# A nanobody against Wallemia mellicola dynein light chain

Target, dynein light chain: MTGNSADDKPKIPKAVIKNVDMSQELQQSAIDITSNALEKYTVEKDIASFIKKEFDRVHGATWHVVVGKSFGSFVTHETNHFIYFYMGTSMAFLIFKSG

Starting nanobody: EVQLVESGGGLVQAGDSLRLSCTASGRTFSNSAFAWFRQAPGKEREFVSVIRWSGGSTDYADSVRGRFSISADSAKNTVYLQMNSLKPEDTAVYYCAVVRWRNGYIVIYPGGSYHWGQGTQVTVSS

Predicted complex (target, then binder):
Amino acid sequence: MTGNSADDKPKIPKAVIKNVDMSQELQQSAIDITSNALEKYTVEKDIASFIKKEFDRVHGATWHVVVGKSFGSFVTHETNHFIYFYMGTSMAFLIFKSG
Amino acid sequence: EVQLVESGGGLVQAGDSLRLSCTASGRTFSNSAFAWFRQAPGKEREFVSVIRWSGGSTDYADSVRGRFSISADSAKNTVYLQMNSLKPEDTAVYYCAVVRWRNGYIVIYPGGSYHWGQGTQVTVSS
Repeated sequence: MTGNSADDKPKIPKAVIKNVDMSQELQQSAIDITSNALEKYTVEKDIASFIKKEFDRVHGATWHVVVGKSFGSFVTHETNHFIYFYMGTSMAFLIFKSG
Repeated sequence: EVQLVESGGGLVQAGDSLRLSCTASGRTFSNSAFAWFRQAPGKEREFVSVIRWSGGSTDYADSVRGRFSISADSAKNTVYLQMNSLKPEDTAVYYCAVVRWRNGYIVIYPGGSYHWGQGTQVTVSS
């Protein structure tokens, strides 16, 4: 192919789980809720707020959410209630329960 | 449960081609996708390519785009990875995995989250 990396086919969007201590059901919920948030909002704070509120509503309080392209984190979380994943090409999501 | 067997690895020279196969047996899901990953010594397992079982949509890591091609033969429950213009940097153990399509996303887990095959070694010498 004489063409280059700018091919015409859209990339398949990927959810890449990096660190997880969470049931499969909660992991699937994290992907679903985050996908919905990304459809509705572009500002990271609004995305985080939507995800946090939905997790509290569906799975019970109290969840914490961090959204961004680059951040360090160190948290104490409840067993089986932690996920760190990327969605799309560059946005990272930290979702965990504490309290 | 699904069982995955990779084959087709070997020792080749830079610039050569090689075709890997991944044969699935047991239970599969209509909304499944199949992915190739690779792991070089001392490095984390990295995504290479994915094909959606239904509809045949494909994607590739940037490092292999244009050189590698993924395809499927549903009659044989087999996914292929055609690797052209191989480079020493492509040296790794190649694994296939069944991944799920979820709310418009292919969900990619680190090792241990989905079923992996035993892997097949690809070694590219200069």

The site includes a target loop (Pro10 to Pro13), the strand that follows (Lys14 to Ile17), a helix face (Gln24 to Leu38) and Met87. The nanobody's CDR3 pairs with the strand, backbone to backbone, and reaches the helix, while CDR2 meets the loop.

All structures and binding effects here come from computation, not experiment. Numbering is sequential along each chain, with no antibody scheme. Each variant edits the incumbent, the best nanobody so far.

## Along the target's strand and loop

What does Tyr109Asp do in CDR3? Computed binding goes up, and the variant becomes the incumbent. Aspartate keeps tyrosine's contact with target Ile17, so the ring seems dispensable. Binder Pro110 leaves Ile17, while binder Arg100 gains a hydrogen bond to target Gln24, which may help.

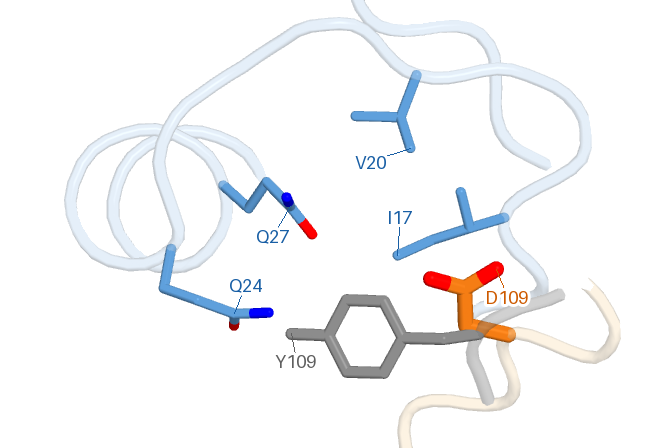
Tyr109Asp near target Ile17 and Gln24, with the old side chain gray, the new one orange and target residues blue. Only one of the repeated predictions is pictured each time, with dashes for its possible hydrogen bonds; the discussion ignores those that don't recur across predictions.

How do Asp59Tyr in CDR2 and Ile108Pro in CDR3 fare? They are predicted to weaken binding greatly, leaving no reliable docking. Asp59 has a salt bridge to target Lys14, and Ile108 makes backbone hydrogen bonds with target Ala15 and Ile17. Tyrosine lacks the charge and proline the backbone NH, so either could be responsible.

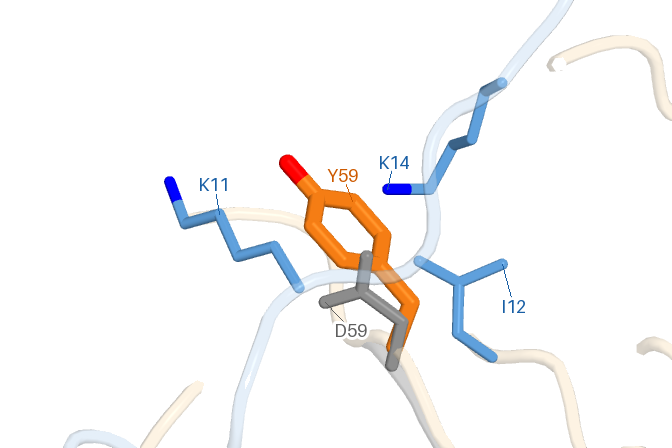
Asp59Tyr, overlaid on the earlier pose, beside target Lys11, Ile12 and Lys14.

What about Asp59Glu alone? Computed binding goes down. Glutamate only grazes target Lys11 and Ile12, losing the Lys14 salt bridge and a hydrogen bond to Ile12's backbone. The charge is unchanged, so side-chain length probably matters.

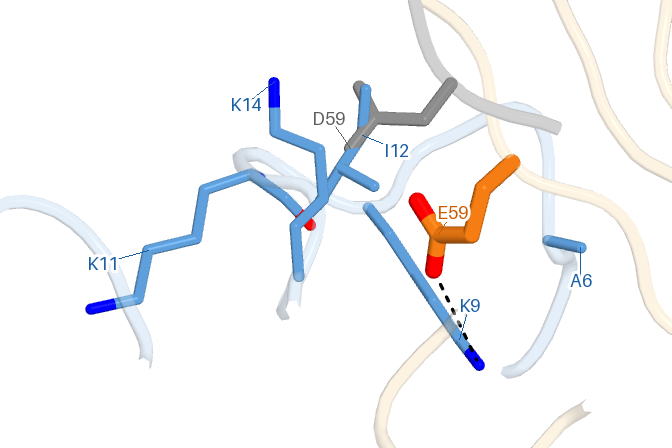
Asp59Glu with target Lys11, Ile12 and Lys14.

What follows from Arg52Tyr in CDR2? It is predicted to be neutral, and the incumbent stays. Arginine has no stable target contact, and tyrosine just brushes target Ile12. Binder Val107 gains contact with target Ile31, but binder Asp59 and Arg100 lose hydrogen bonds, perhaps offsetting it.

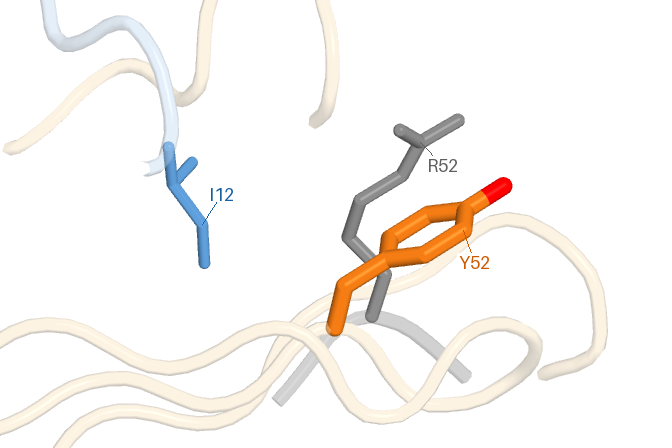
Arg52Tyr beside target Ile12.

How does CDR3 respond to Ile106Phe with Asp109Val? Computed binding falls sharply, and the complex cannot be modelled with confidence. Ile106 rests against target Ile12 and pairs with the backbone of Pro13 and Ala15. A ring might crowd that pairing, though the change beside target Ile17 at position 109 could also contribute.

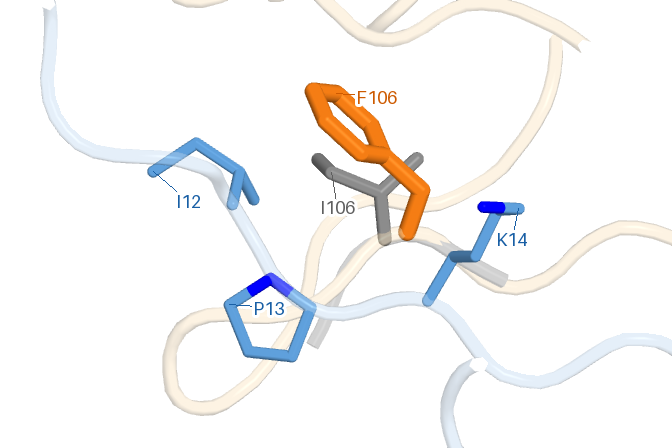
Ile106Phe with target Ile12, Pro13 and Lys14.

## The helix face and the Lys14 region

What is the effect of Asn103Ser in CDR3? It is predicted to strengthen binding and is carried forward. Asparagine hydrogen-bonds to target Ser35, whereas serine bonds to Asp32, a helical turn away. A hydroxyl suits a carboxylate partner, which may outweigh binder Asp59 losing its bond to the Ile12 backbone.

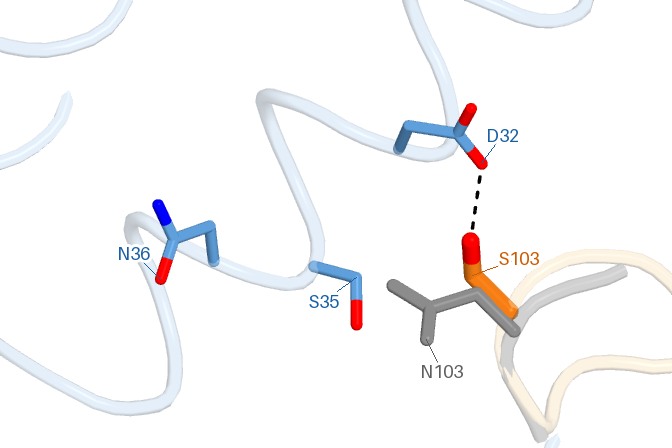
Asn103Ser with target Asp32 and Ser35.

What happens with Asp59Asn, Arg102Tyr, Gly104Arg and Asp109Glu together? The set is predicted to be strongly deleterious, and placement becomes uncertain. It removes the charges that pair Asp59 with target Lys14 and Arg102 with target Asp32, and adds bulk where glycine skims target Pro13. No single cause can be isolated.

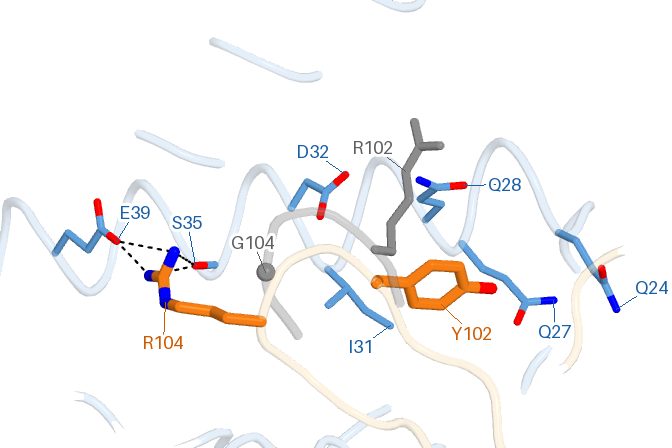
Arg102Tyr and Gly104Arg with target Gln28, Ile31, Asp32 and Ser35.

And Arg102Tyr by itself, in CDR3? Computed binding goes down. Tyrosine lies against target Gln28 and Ile31 as arginine does, but cannot form the salt bridge to Asp32, the likely cost in this setting.

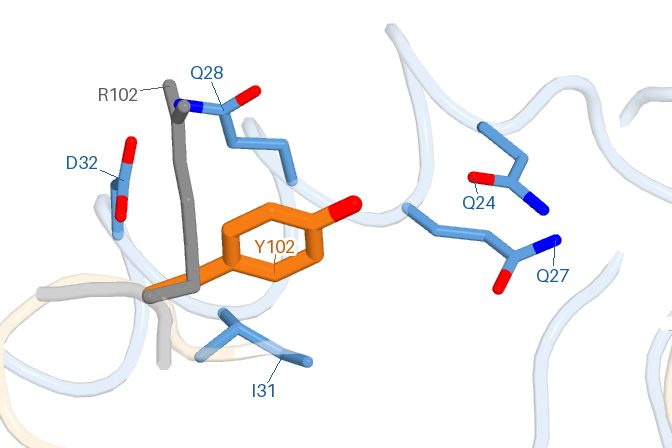
Arg102Tyr with target Gln28, Ile31 and Asp32.

Where do Asp59Glu, Arg100His, Arg102Lys and Ile106Trp lead? Computed binding drops steeply, with no dependable model of the complex. Lysine keeps the positive charge facing target Asp32, but glutamate repeats an unfavorable edit, and tryptophan may be too large beside target Ile12. Their separate shares are unknown.

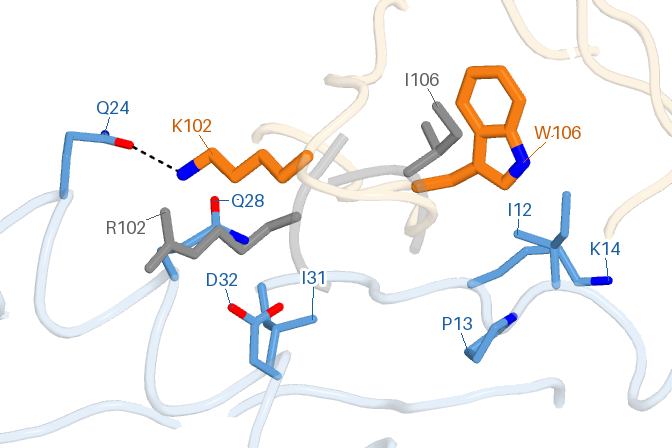
Ile106Trp and Arg102Lys with target Ile12, Lys14, Ile31 and Asp32.

What does Asp59Ala do in CDR2? It is predicted to weaken binding greatly, and no convincing docking remains. A methyl group cannot replace the salt bridge to target Lys14. Taken with the glutamate result, this suggests that the position needs both aspartate's charge and its reach.

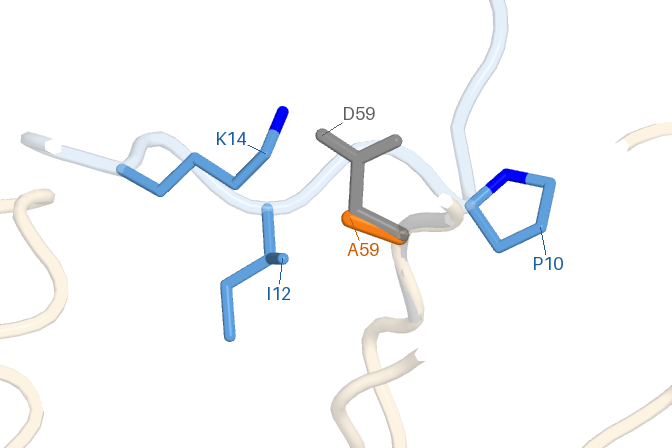
Asp59Ala, overlaid on the earlier pose, with target Pro10, Ile12 and Lys14.

## CDR3 and its neighboring loops

How does Ile106Val fare in CDR3? The edit is predicted to be beneficial and joins the incumbent. Valine retains the backbone pairing with target Pro13 and Ala15 and the contact with Ile12, and also meets Lys14. It is smaller but still branched and strand-favoring, which may allow a closer fit.

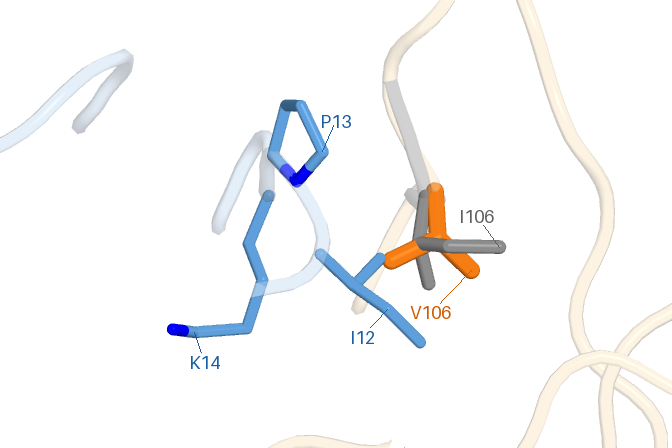
Ile106Val with target Ile12, Pro13 and Lys14.

What if Arg102Tyr comes with Tyr114Leu, also in CDR3? Computed binding goes down. The salt bridge to target Asp32 again disappears, and neither residue at 114 holds a lasting target contact. Gains elsewhere, including a hydrogen bond from binder Arg100 to target Gln27, apparently do not compensate.

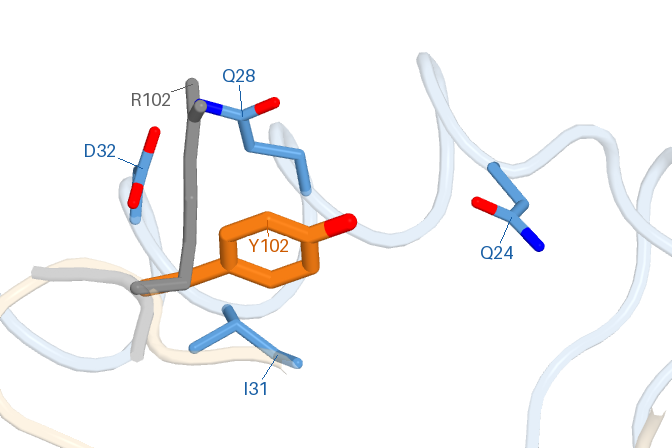
Arg102Tyr beside target Gln28, Ile31 and Asp32.

What comes of Ser57Phe, Ser103Asn, Gly104Glu and Ile108Thr? They are predicted to be highly deleterious, leaving the binding arrangement unresolved. The set reverses the favorable serine edit facing target Asp32, adds bulk near target Ile12 and Pro13, and puts a more polar residue beside target Val16. Any of these might contribute.

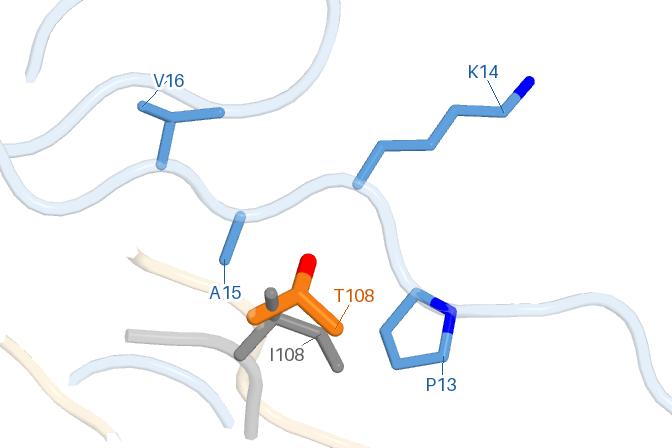
Ile108Thr with target Lys14, Ala15 and Val16.

How do Ser32Asn and Ala33Pro in CDR1 combine with Arg102Tyr and Gly111Asn in CDR3? Computed binding goes up, and all four edits are kept. Tyr102 still meets target Gln28 and Ile31 without the salt bridge, and the other edited residues make no persistent target contact. Binder Arg52 and Asp59 gain contact with target Ile12 as Trp101 loses it, and Arg100 bonds to target Gln27. Since Arg102Tyr alone is unfavorable, its companions may reshape the loops, but the contacts do not settle this.

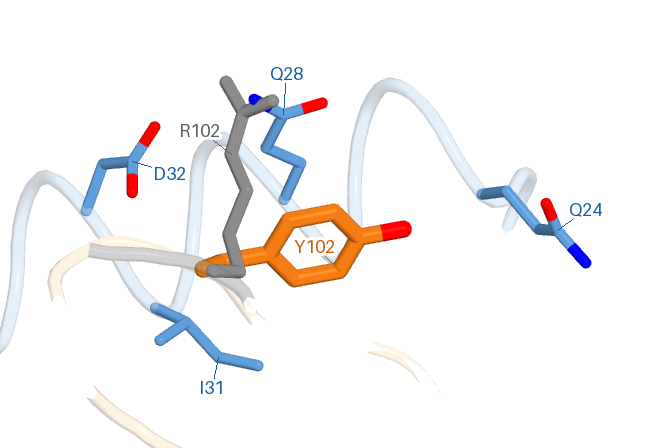
Arg102Tyr with target Gln24, Gln28, Ile31 and Asp32.

What does Tyr105Phe change in CDR3? It is predicted to weaken binding. The ring still sits among target Pro13, Lys14, Ser35 and Met87, but no longer reaches Ile31. The hydroxyl may help fill this space, although no hydrogen bond is evident.

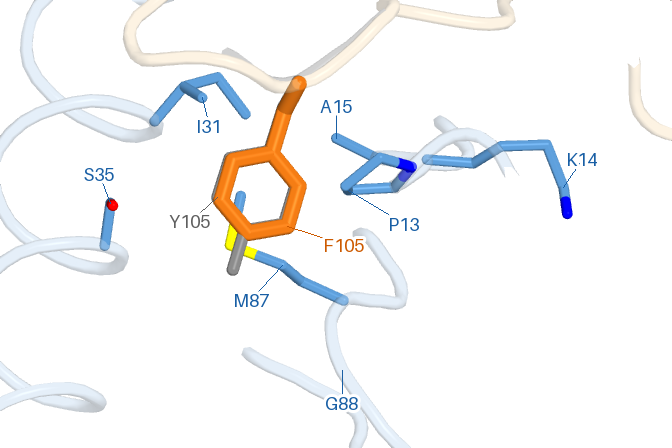
Tyr105Phe among target Pro13, Lys14, Ile31, Ser35 and Met87.

## Around Ile12 and Val16

What results from Arg52Ile in CDR2 with Tyr114Leu in CDR3? The pair is predicted to strengthen binding, giving a new incumbent. Isoleucine replaces a charged side chain against hydrophobic target Ile12, a plausible improvement, while Leu114 lightly touches target Gln24. Neither edit is tested alone, so the credit cannot be divided.

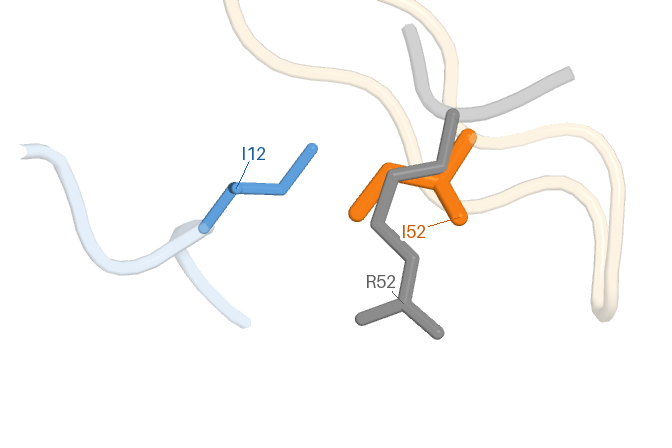
Arg52Ile beside target Ile12.

How do Thr58Gly in CDR2 and Ile108Phe in CDR3 perform? Computed binding falls a long way. Phenylalanine keeps the backbone pairing with target Ala15 and Ile17 but loses contact with Val16, which binder Pro110 picks up. Glycine gives up a faint contact with target Pro10 and may loosen the chain beside binder Asp59. Either edit could matter.

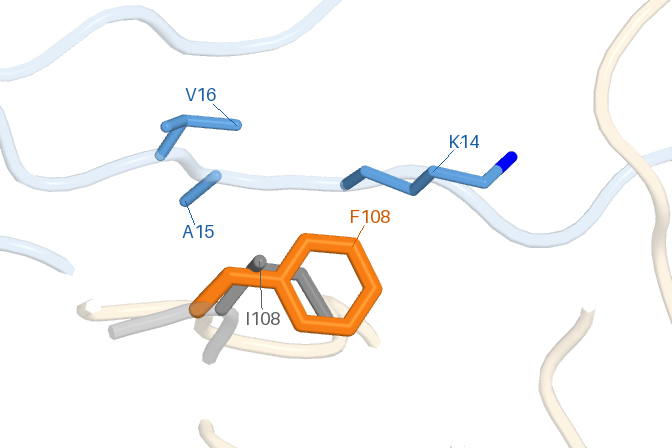
Ile108Phe with target Lys14, Ala15 and Val16.

What about Ile108Tyr alone? This edit is predicted to be strongly deleterious. Tyrosine preserves the backbone bonds and the contacts with target Lys14 and Val16, so lost contacts do not explain the result. A flat ring may simply fit worse than a branched aliphatic chain.

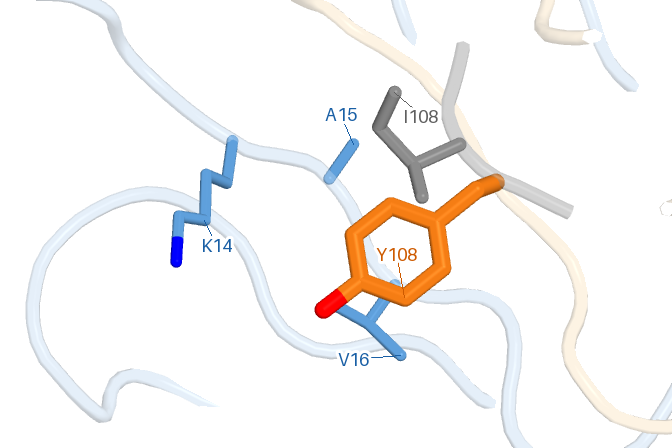
Ile108Tyr with target Lys14, Ala15 and Val16.

What do Ser57Glu, Ser103Leu, Tyr105Met and Ile108Ser do together? Computed binding goes down heavily, and no trustworthy complex emerges. The edits bring charge beside target Ile12, remove the hydroxyl bonded to target Asp32, take away the ring near target Met87 and shrink the side chain against target Val16. The loss cannot be assigned to one of them.

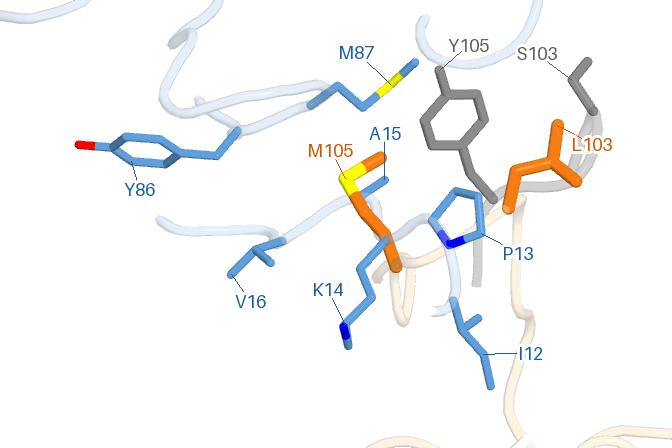
Tyr105Met and Ser103Leu, overlaid on the earlier pose, with target Pro13, Lys14 and Met87.

## What this target asks of a binder

The best design carries Ser32Asn, Ala33Pro, Arg52Ile, Arg102Tyr, Asn103Ser, Ile106Val, Tyr109Asp, Gly111Asn and Tyr114Leu. It is predicted to bind far more strongly than the starting nanobody, with a confidently modelled interface.

Final nanobody: EVQLVESGGGLVQAGDSLRLSCTASGRTFSNNPFAWFRQAPGKEREFVSVIIWSGGSTDYADSVRGRFSISADSAKNTVYLQMNSLKPEDTAVYYCAVVRWYSGYVVIDPNGSLHWGQGTQVTVSS

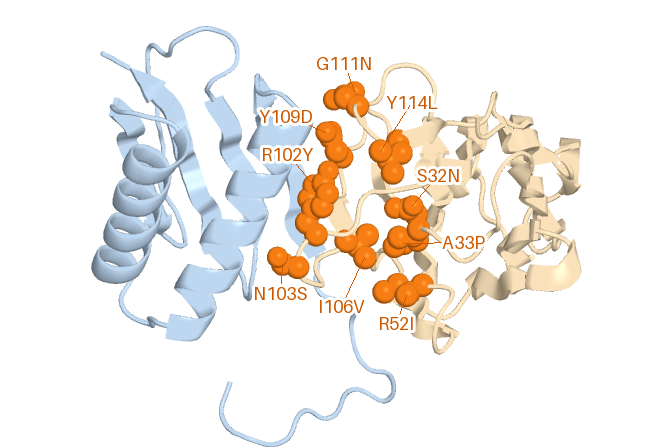
The final complex, target pale blue and binder pale orange, with side chains that differ from the start as orange spheres.

The predictions favor a CDR3 strand paired with the backbone of target Pro13, Ala15 and Ile17. Branched aliphatic side chains suit it: valine at binder position 106 beside target Ile12, and isoleucine at 108 beside target Lys14 and Val16. Binder Val107 and Asp109 cover target Ile17.

Around that strand, they favor aspartate at binder position 59 for target Lys14, serine at 103 for target Asp32, and tyrosine at 105 between target Pro13, Ser35 and Met87. Isoleucine at 52 suits target Ile12, though its support comes from a paired edit. At 102, arginine is preferred in the direct comparison, and tyrosine succeeds only alongside the edits at 32, 33 and 111.

The predictions argue against lengthening Asp59 or removing its charge, dropping the Tyr105 hydroxyl, and putting aromatic rings at 108. Rings at 106 also look risky, although they appear only together with other edits.